# Substitutions in a minibinder against an archaeal Roadblock/LAMTOR2 protein

The starting design is a 66-residue minibinder that lays its third strand and second helix against a Roadblock/LAMTOR2 domain-containing protein from Archaea. All structures and binding outcomes here are computed, not measured.

Target sequence: MSMTDFKKNIIEILSQTVEAGAEGVVVVSPSGFPVLSYGAIDESDREAATVFSVSLTNLSLDEEFSNNLSFLLGKKATIGTPWISGLGFRYGGSFYIGAYVRGYSLLAVLEKVEKVSSVRAALMRSVGSIVTLFGEIAM

Starting binder: MEKVKKVIKELEKEIKRPISFEVSDEIIWVYIDGELATFVDTEGKTEEEQAEFIRFLVKFVMSLEQ

This is the structural model for those sequences.
């Protein structure tokens, strides 16, 4: 896949979340740096995305947290499994929905909280496709 | 919702700020100081899982406010 095709595919996927009601979406690599965005994303949103990515990566390495969660659930559980995706949080006066899968983070910014359900659904549909596309170029 | 209510009360004592919740559309909406702070999807989660996930999310959100 060419870099031009890769960027077009990523933007097409991200546009679905904006069409669902997000102001914009940003993608953060496993290194914790924003690598792509679509829609209305400012520097504060990029900061939120970085903080989200680093925080979730740190929790994924926290053995005490993972052991406590696994004990409660009666099975092995770690951050980054599918049922942890789609986390809502407020940062710097804006509301975000973040997904974290295999070290990648997608962060959608919302001004209209009534759009949370539609934006979350779009983001959850998108996260697998994004991780797959990044995996293709890493080969 | 007894385990969810218990966790909310414990978290209020820990963070010393009022926390409330409501359930709508199979989502638990969590408010801190009357403002939407986070949410938990109830589908596919037991009450214990919902309560523990709320504990994780509230602590996570609080860590981001720094």

On the binder's third strand, F39 sits among target G86, G88, F95, I97, V116 and R120. To either side, binder E35 and D41 form salt bridges with target R90 and R120, respectively. The helix presents F53, F56, L57, F60, V61 and L64 to a largely hydrophobic target surface. Each round alters the best design so far, called the parent, and substitutions always refer to the binder.

1. Were the binder to take on F53L, the predicted result would be essentially no change in binding. F53, on the second helix, rests against target W83, whereas leucine only grazes target L72. The ring's contact therefore seems to contribute little, and the starting design remains the parent.

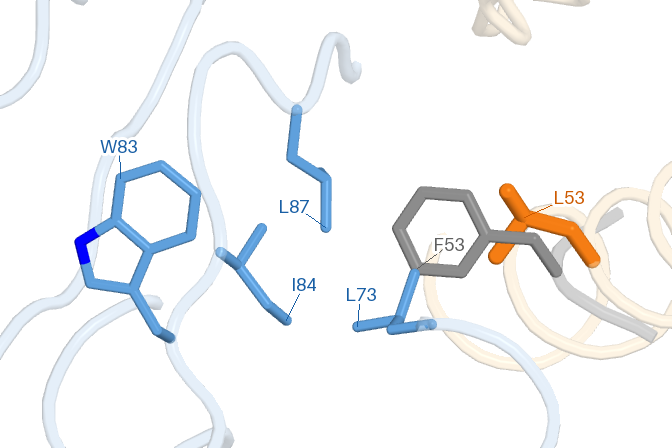
F53L beside target L73, W83, I84 and L87, with the old side chain gray, the new one orange and target residues blue. Only one of the repeated predictions is pictured each time, with dashes for its possible hydrogen bonds; the text follows the consensus of the predictions, so the two can differ.

2. After F39H, the predicted affinity for the target is lower. Phenylalanine fills a site lined by target F95, I97 and V116, but with histidine the binder cannot be placed reliably. A smaller, polar ring plausibly suits these nonpolar surroundings less well. F39 stays.

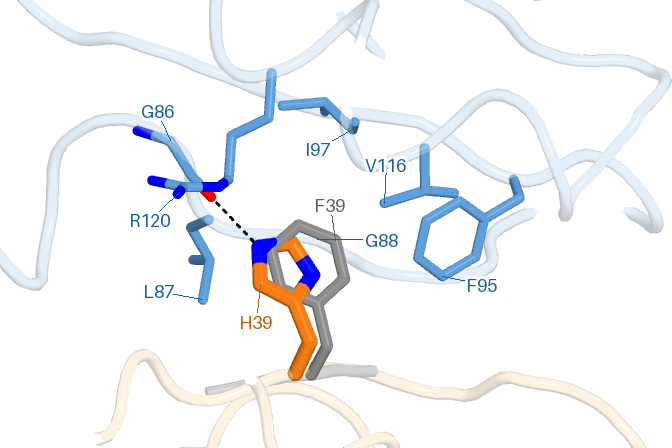
F39H among target G88, F95, I97 and V116.

3. W29Y is worth a look, because it greatly improves predicted binding. On the second strand, tryptophan contacts target V116, while tyrosine reaches both V113 and V116. Nearby, binder I27 gains a contact with target S117. The smaller ring may let this strand settle closer to the target helix. This variant becomes the parent.

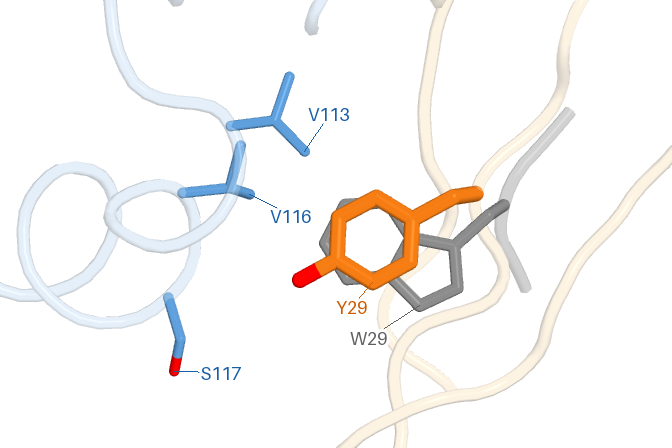
W29Y next to target V113, V116 and S117.

4. Were the parent to take on F53Y, binding would be expected to stay about the same. F53 only brushes target W83 and L87 in this parent, and tyrosine leans on target L73 instead. The new contact brings no evident benefit, so the substitution is not kept.

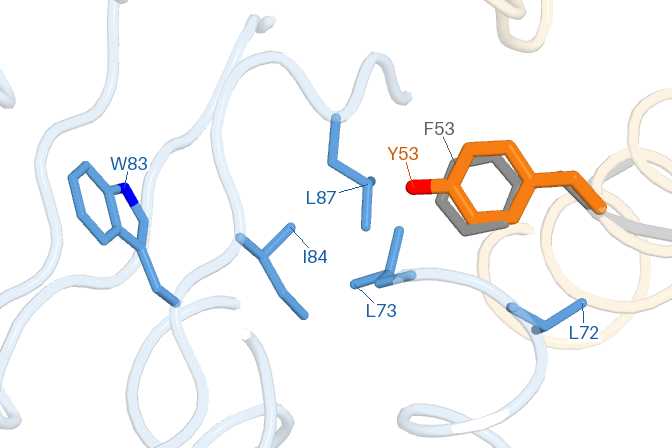
F53Y with target L72, L73, W83 and L87.

5. After F39L, the computed affinity is far lower. The parent's ring lies across target G86, L87 and G88 and against F95, I97, V116 and R120, while the leucine variant has no dependable modelled arrangement. Since leucine is also nonpolar, the loss suggests that hydrophobicity alone is insufficient here. The parent is unchanged.

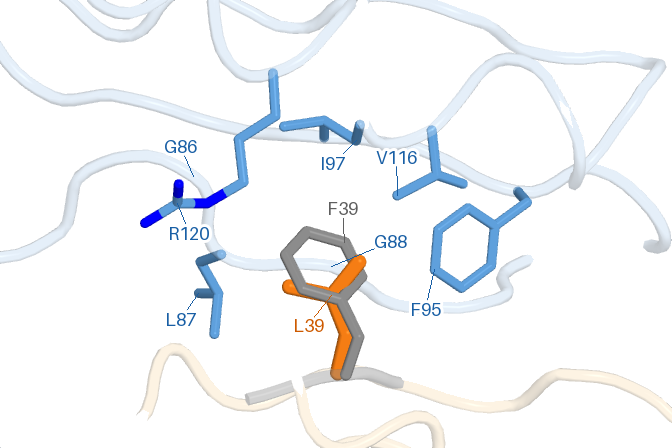
F39L among target G86, L87, G88, F95, I97 and V116.

6. T38A/F53Y merits attention, because it improves modelled binding. On the third strand, alanine gives up the hydrogen bond from T38 to the backbone of target G88. On the helix, Y53 settles against target F65, I84 and L87. The binder shifts, gaining backbone hydrogen bonds from its A37 to target R90 and its D25 to target R120. Binder I27 replaces Y29 against target V116, while binder F39 and F56 lose contact with target R120 and F65, respectively. F53Y alone is neutral in round 4, which points to T38A or the combination, but T38A is not tested alone. Both are carried forward.

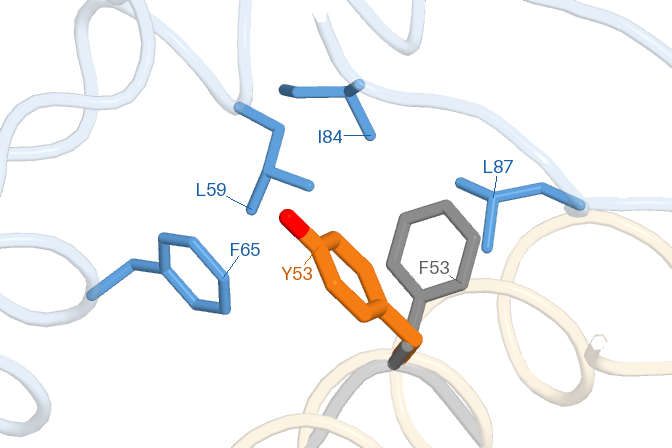
F53Y near target L59, F65, I84 and L87, with the old binder laid onto the new pose.

7. Were the binder to adopt D41S, the prediction would be little change in binding. Serine keeps this strand position's main-chain hydrogen bond to target G86 and its packing against G86 and R120, but loses the salt bridge to R120. Binder D25 also loses its bond to that arginine, while binder E52 picks up target L72. The salt bridge appears dispensable in this setting, but with no gain, D41 stays.

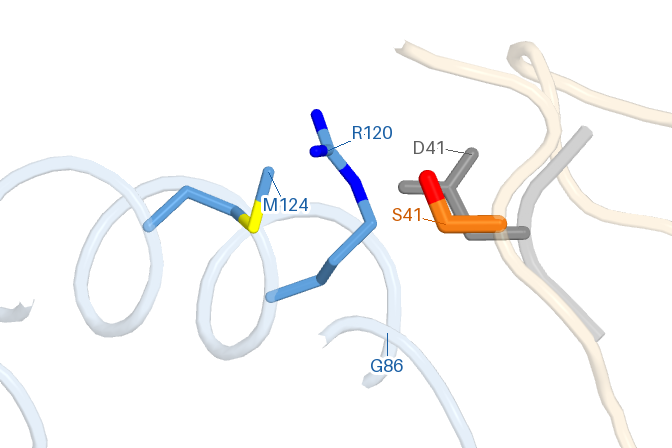
D41S beside target G86, R120 and M124.

8. After F39V/E43K, the predicted affinity is much lower. Valine preserves the main-chain bond to target G88 but no longer reaches target F89 or I97. In the following loop, lysine removes the salt bridge from E43 to target R120 and finds no lasting partner. Binder F56 also loses target F52. Reduced packing and charge reversal could each do harm, and this round cannot separate them. Neither is kept.

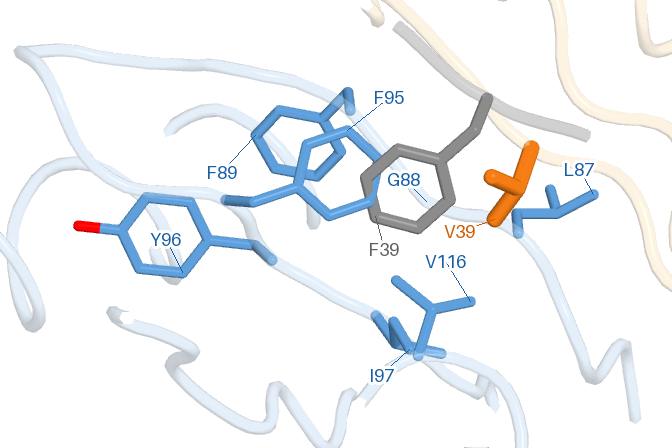
F39V among target G88, F89, F95, I97 and V116.

9. D25E is of interest, because it hardly moves predicted binding. Either residue at this loop position makes a backbone hydrogen bond with target R120. The longer side chain carries the same charge and apparently adds nothing, so the parent retains aspartate.

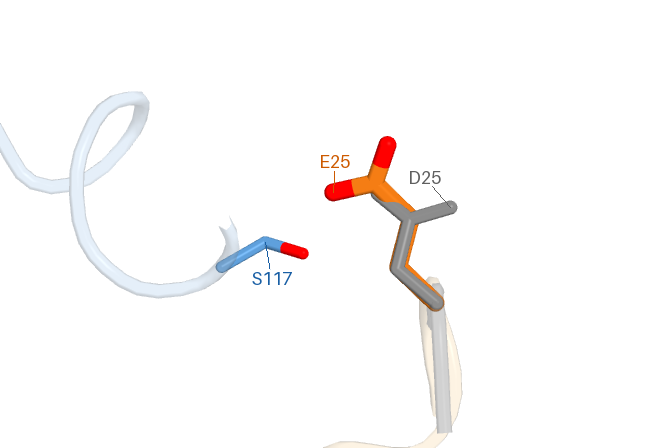
D25E near target S117.

10. Were the parent to take on F60W, the result would be a large loss of predicted binding. Both rings reach from the helix to target V51, F52, S55 and F89, so the local contacts do not explain the loss. Elsewhere, binder F39 loses target F89, binder F56 loses target F52, and binder Y29 replaces I27 against target V116. The bulkier indole may disturb the neighboring packing. F60 stays.

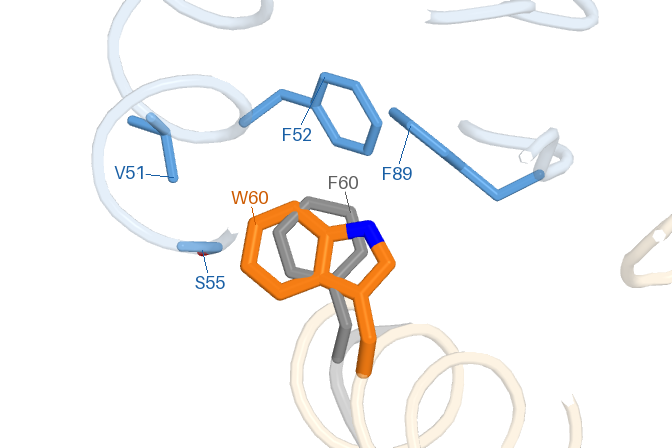
F60W against target V51, F52, S55 and F89.

11. After E52K, the modelled affinity is higher. Glutamate on the binder helix touches target F65, whereas lysine lies against target E63 and forms a salt bridge with it. Binder Y53 also trades target F65 for E63, to which it hydrogen-bonds. Offering a positive charge to an acidic neighbor is the likely benefit. E52K joins the parent.

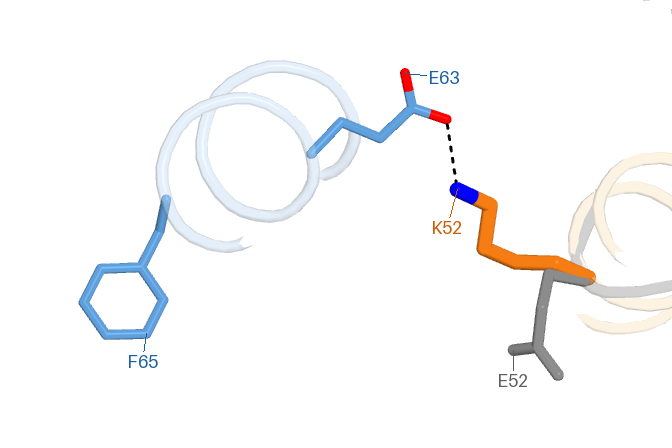
E52K with target E63 and F65.

12. F56I is worth examining, because it severely impairs predicted binding. From the binder helix, F56 spans target F52, S55, L56, L59 and L87, of which isoleucine retains only L59. Binder K52 and Y53 also lose their packing against target E63, and the Y53 hydrogen bond disappears. A shorter, branched side chain seems unable to cover this patch. The parent stands.

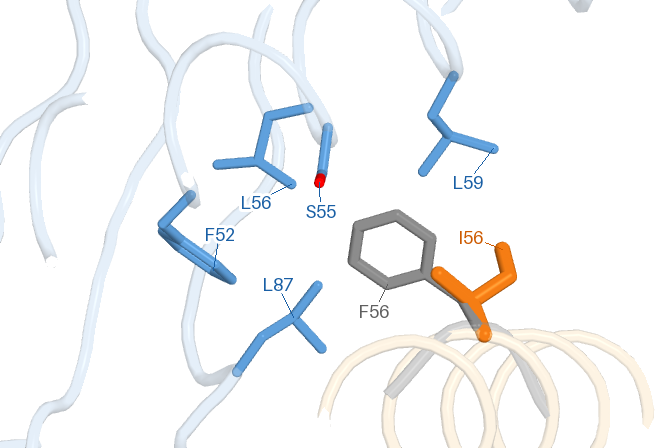
F56I among target F52, S55, L56, L59 and L87.

13. Were the binder to carry F56A, a large loss of binding would be expected. Alanine likewise reaches only target L59, and binder K52 and Y53 again stop packing against target E63. Together with round 12, this suggests that the phenyl ring both fills the hydrophobic patch and steadies the adjacent turn of the binder helix. F56 is retained.

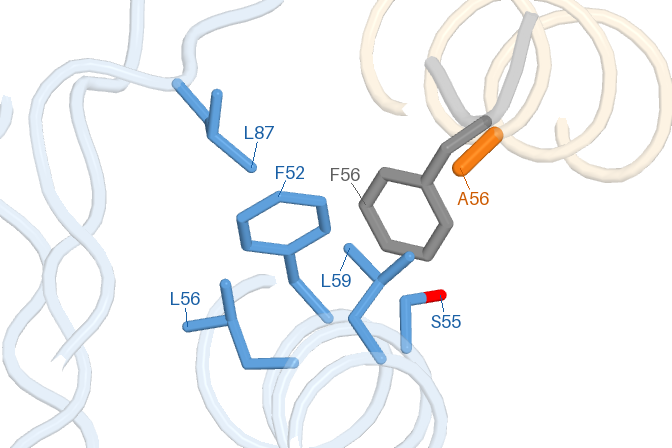
F56A facing target F52, S55, L56, L59 and L87.

14. After K45Q, the computed affinity is far lower. This loop lysine donates a hydrogen bond to the backbone of target S85, which glutamine scarcely reaches. Binder D25, I27 and Y53 also lose interactions with target R120, V116 and E63, respectively. Lysine's length and charge may anchor the loop and help position the whole binder. K45 stays.

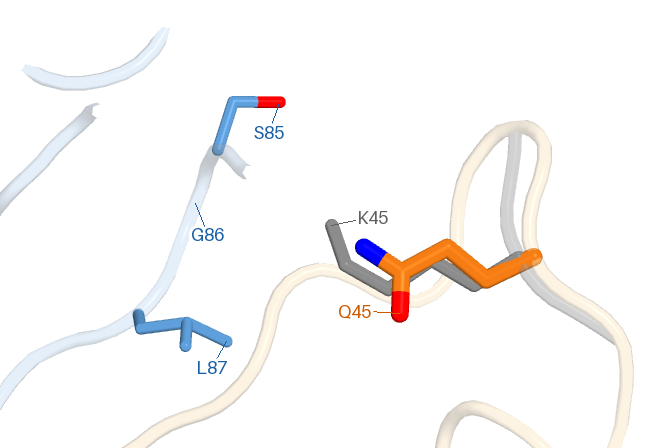
K45Q beside target S85, G86 and L87.

15. F39L deserves a look in the current parent, because it impairs predicted binding. Leucine maintains the main-chain bond to target G88 and contacts with target F95 and V116, but misses F89 and I97, as valine does in round 8. Binder I27 also comes away from target V116 and S117. The site again appears to need the reach of a phenyl ring, and F39 is kept.

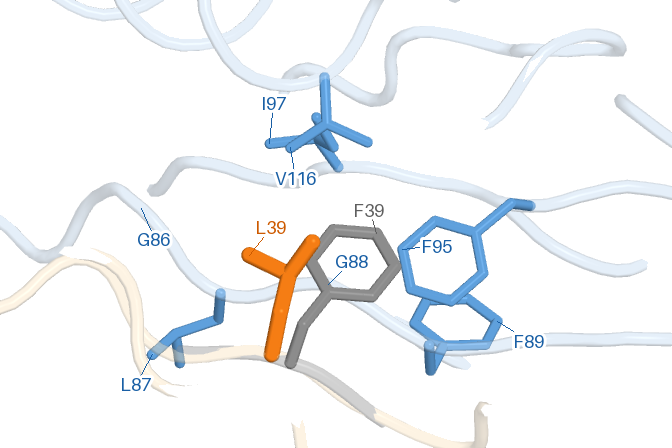
F39L among target G88, F89, F95, I97 and V116.

16. Were the current parent to take on D25E, predicted binding would be about the same. The loop's backbone hydrogen bond with target R120 persists, as in round 9, suggesting that it is insensitive to this small change in side-chain length. The substitution is set aside.

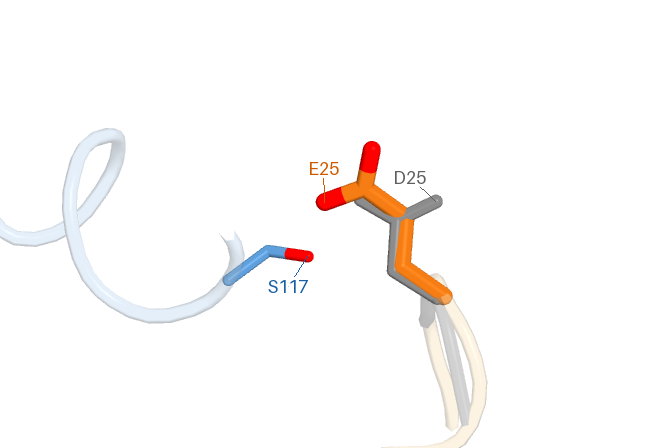
D25E alongside target S117.

17. After A37V, the modelled affinity is essentially unchanged. This third-strand position pairs with target R90 through a hydrogen bond between main chains, which valine makes too. Its extra methyl groups find no new target contact, and the parent keeps alanine.

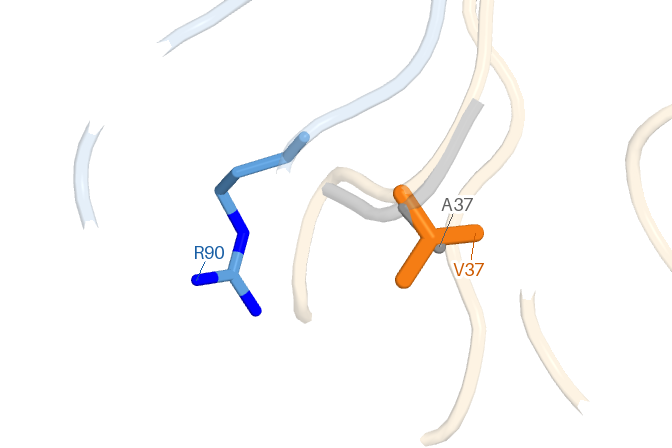
A37V next to target R90.

The best design is the parent established in round 11. It carries W29Y/T38A/E52K/F53Y and is predicted to bind far better than the starting design, with a confidently modelled interface.

Final binder: MEKVKKVIKELEKEIKRPISFEVSDEIIYVYIDGELAAFVDTEGKTEEEQAKYIRFLVKFVMSLEQ

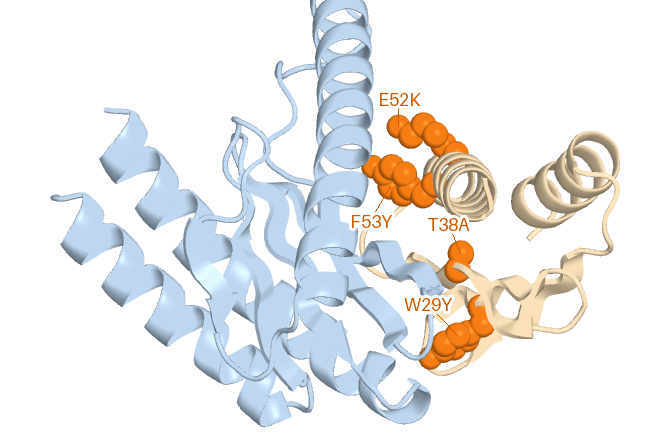
The final complex, with the target pale blue, the binder pale orange and the side chains that differ from the start as orange spheres.

Against this target, the predictions favor a binder strand whose positions 37, 39 and 41 pair through the main chain with target R90, G88 and G86. They favor phenylalanine at binder position 39, reaching target F89, F95, I97 and V116, and at helix positions 56 and 60, covering the surface around target F52 and S55. Around this core, they favor binder lysines at 45, for the backbone of target S85, and at 52, for target E63. Binder Y53 is favored together with A38, though neutral alone. Tyrosine is preferred to tryptophan at binder position 29 in the starting design, although it is not among the final interface's main contacts.

The predictions tolerate D25E, A37V and D41S without rewarding them. They disfavor smaller or more polar side chains at binder position 39, smaller aliphatic ones at 56, tryptophan at 60 and glutamine at 45. In the core, matching the size and shape of each site appears to matter more than simply keeping the side chain hydrophobic.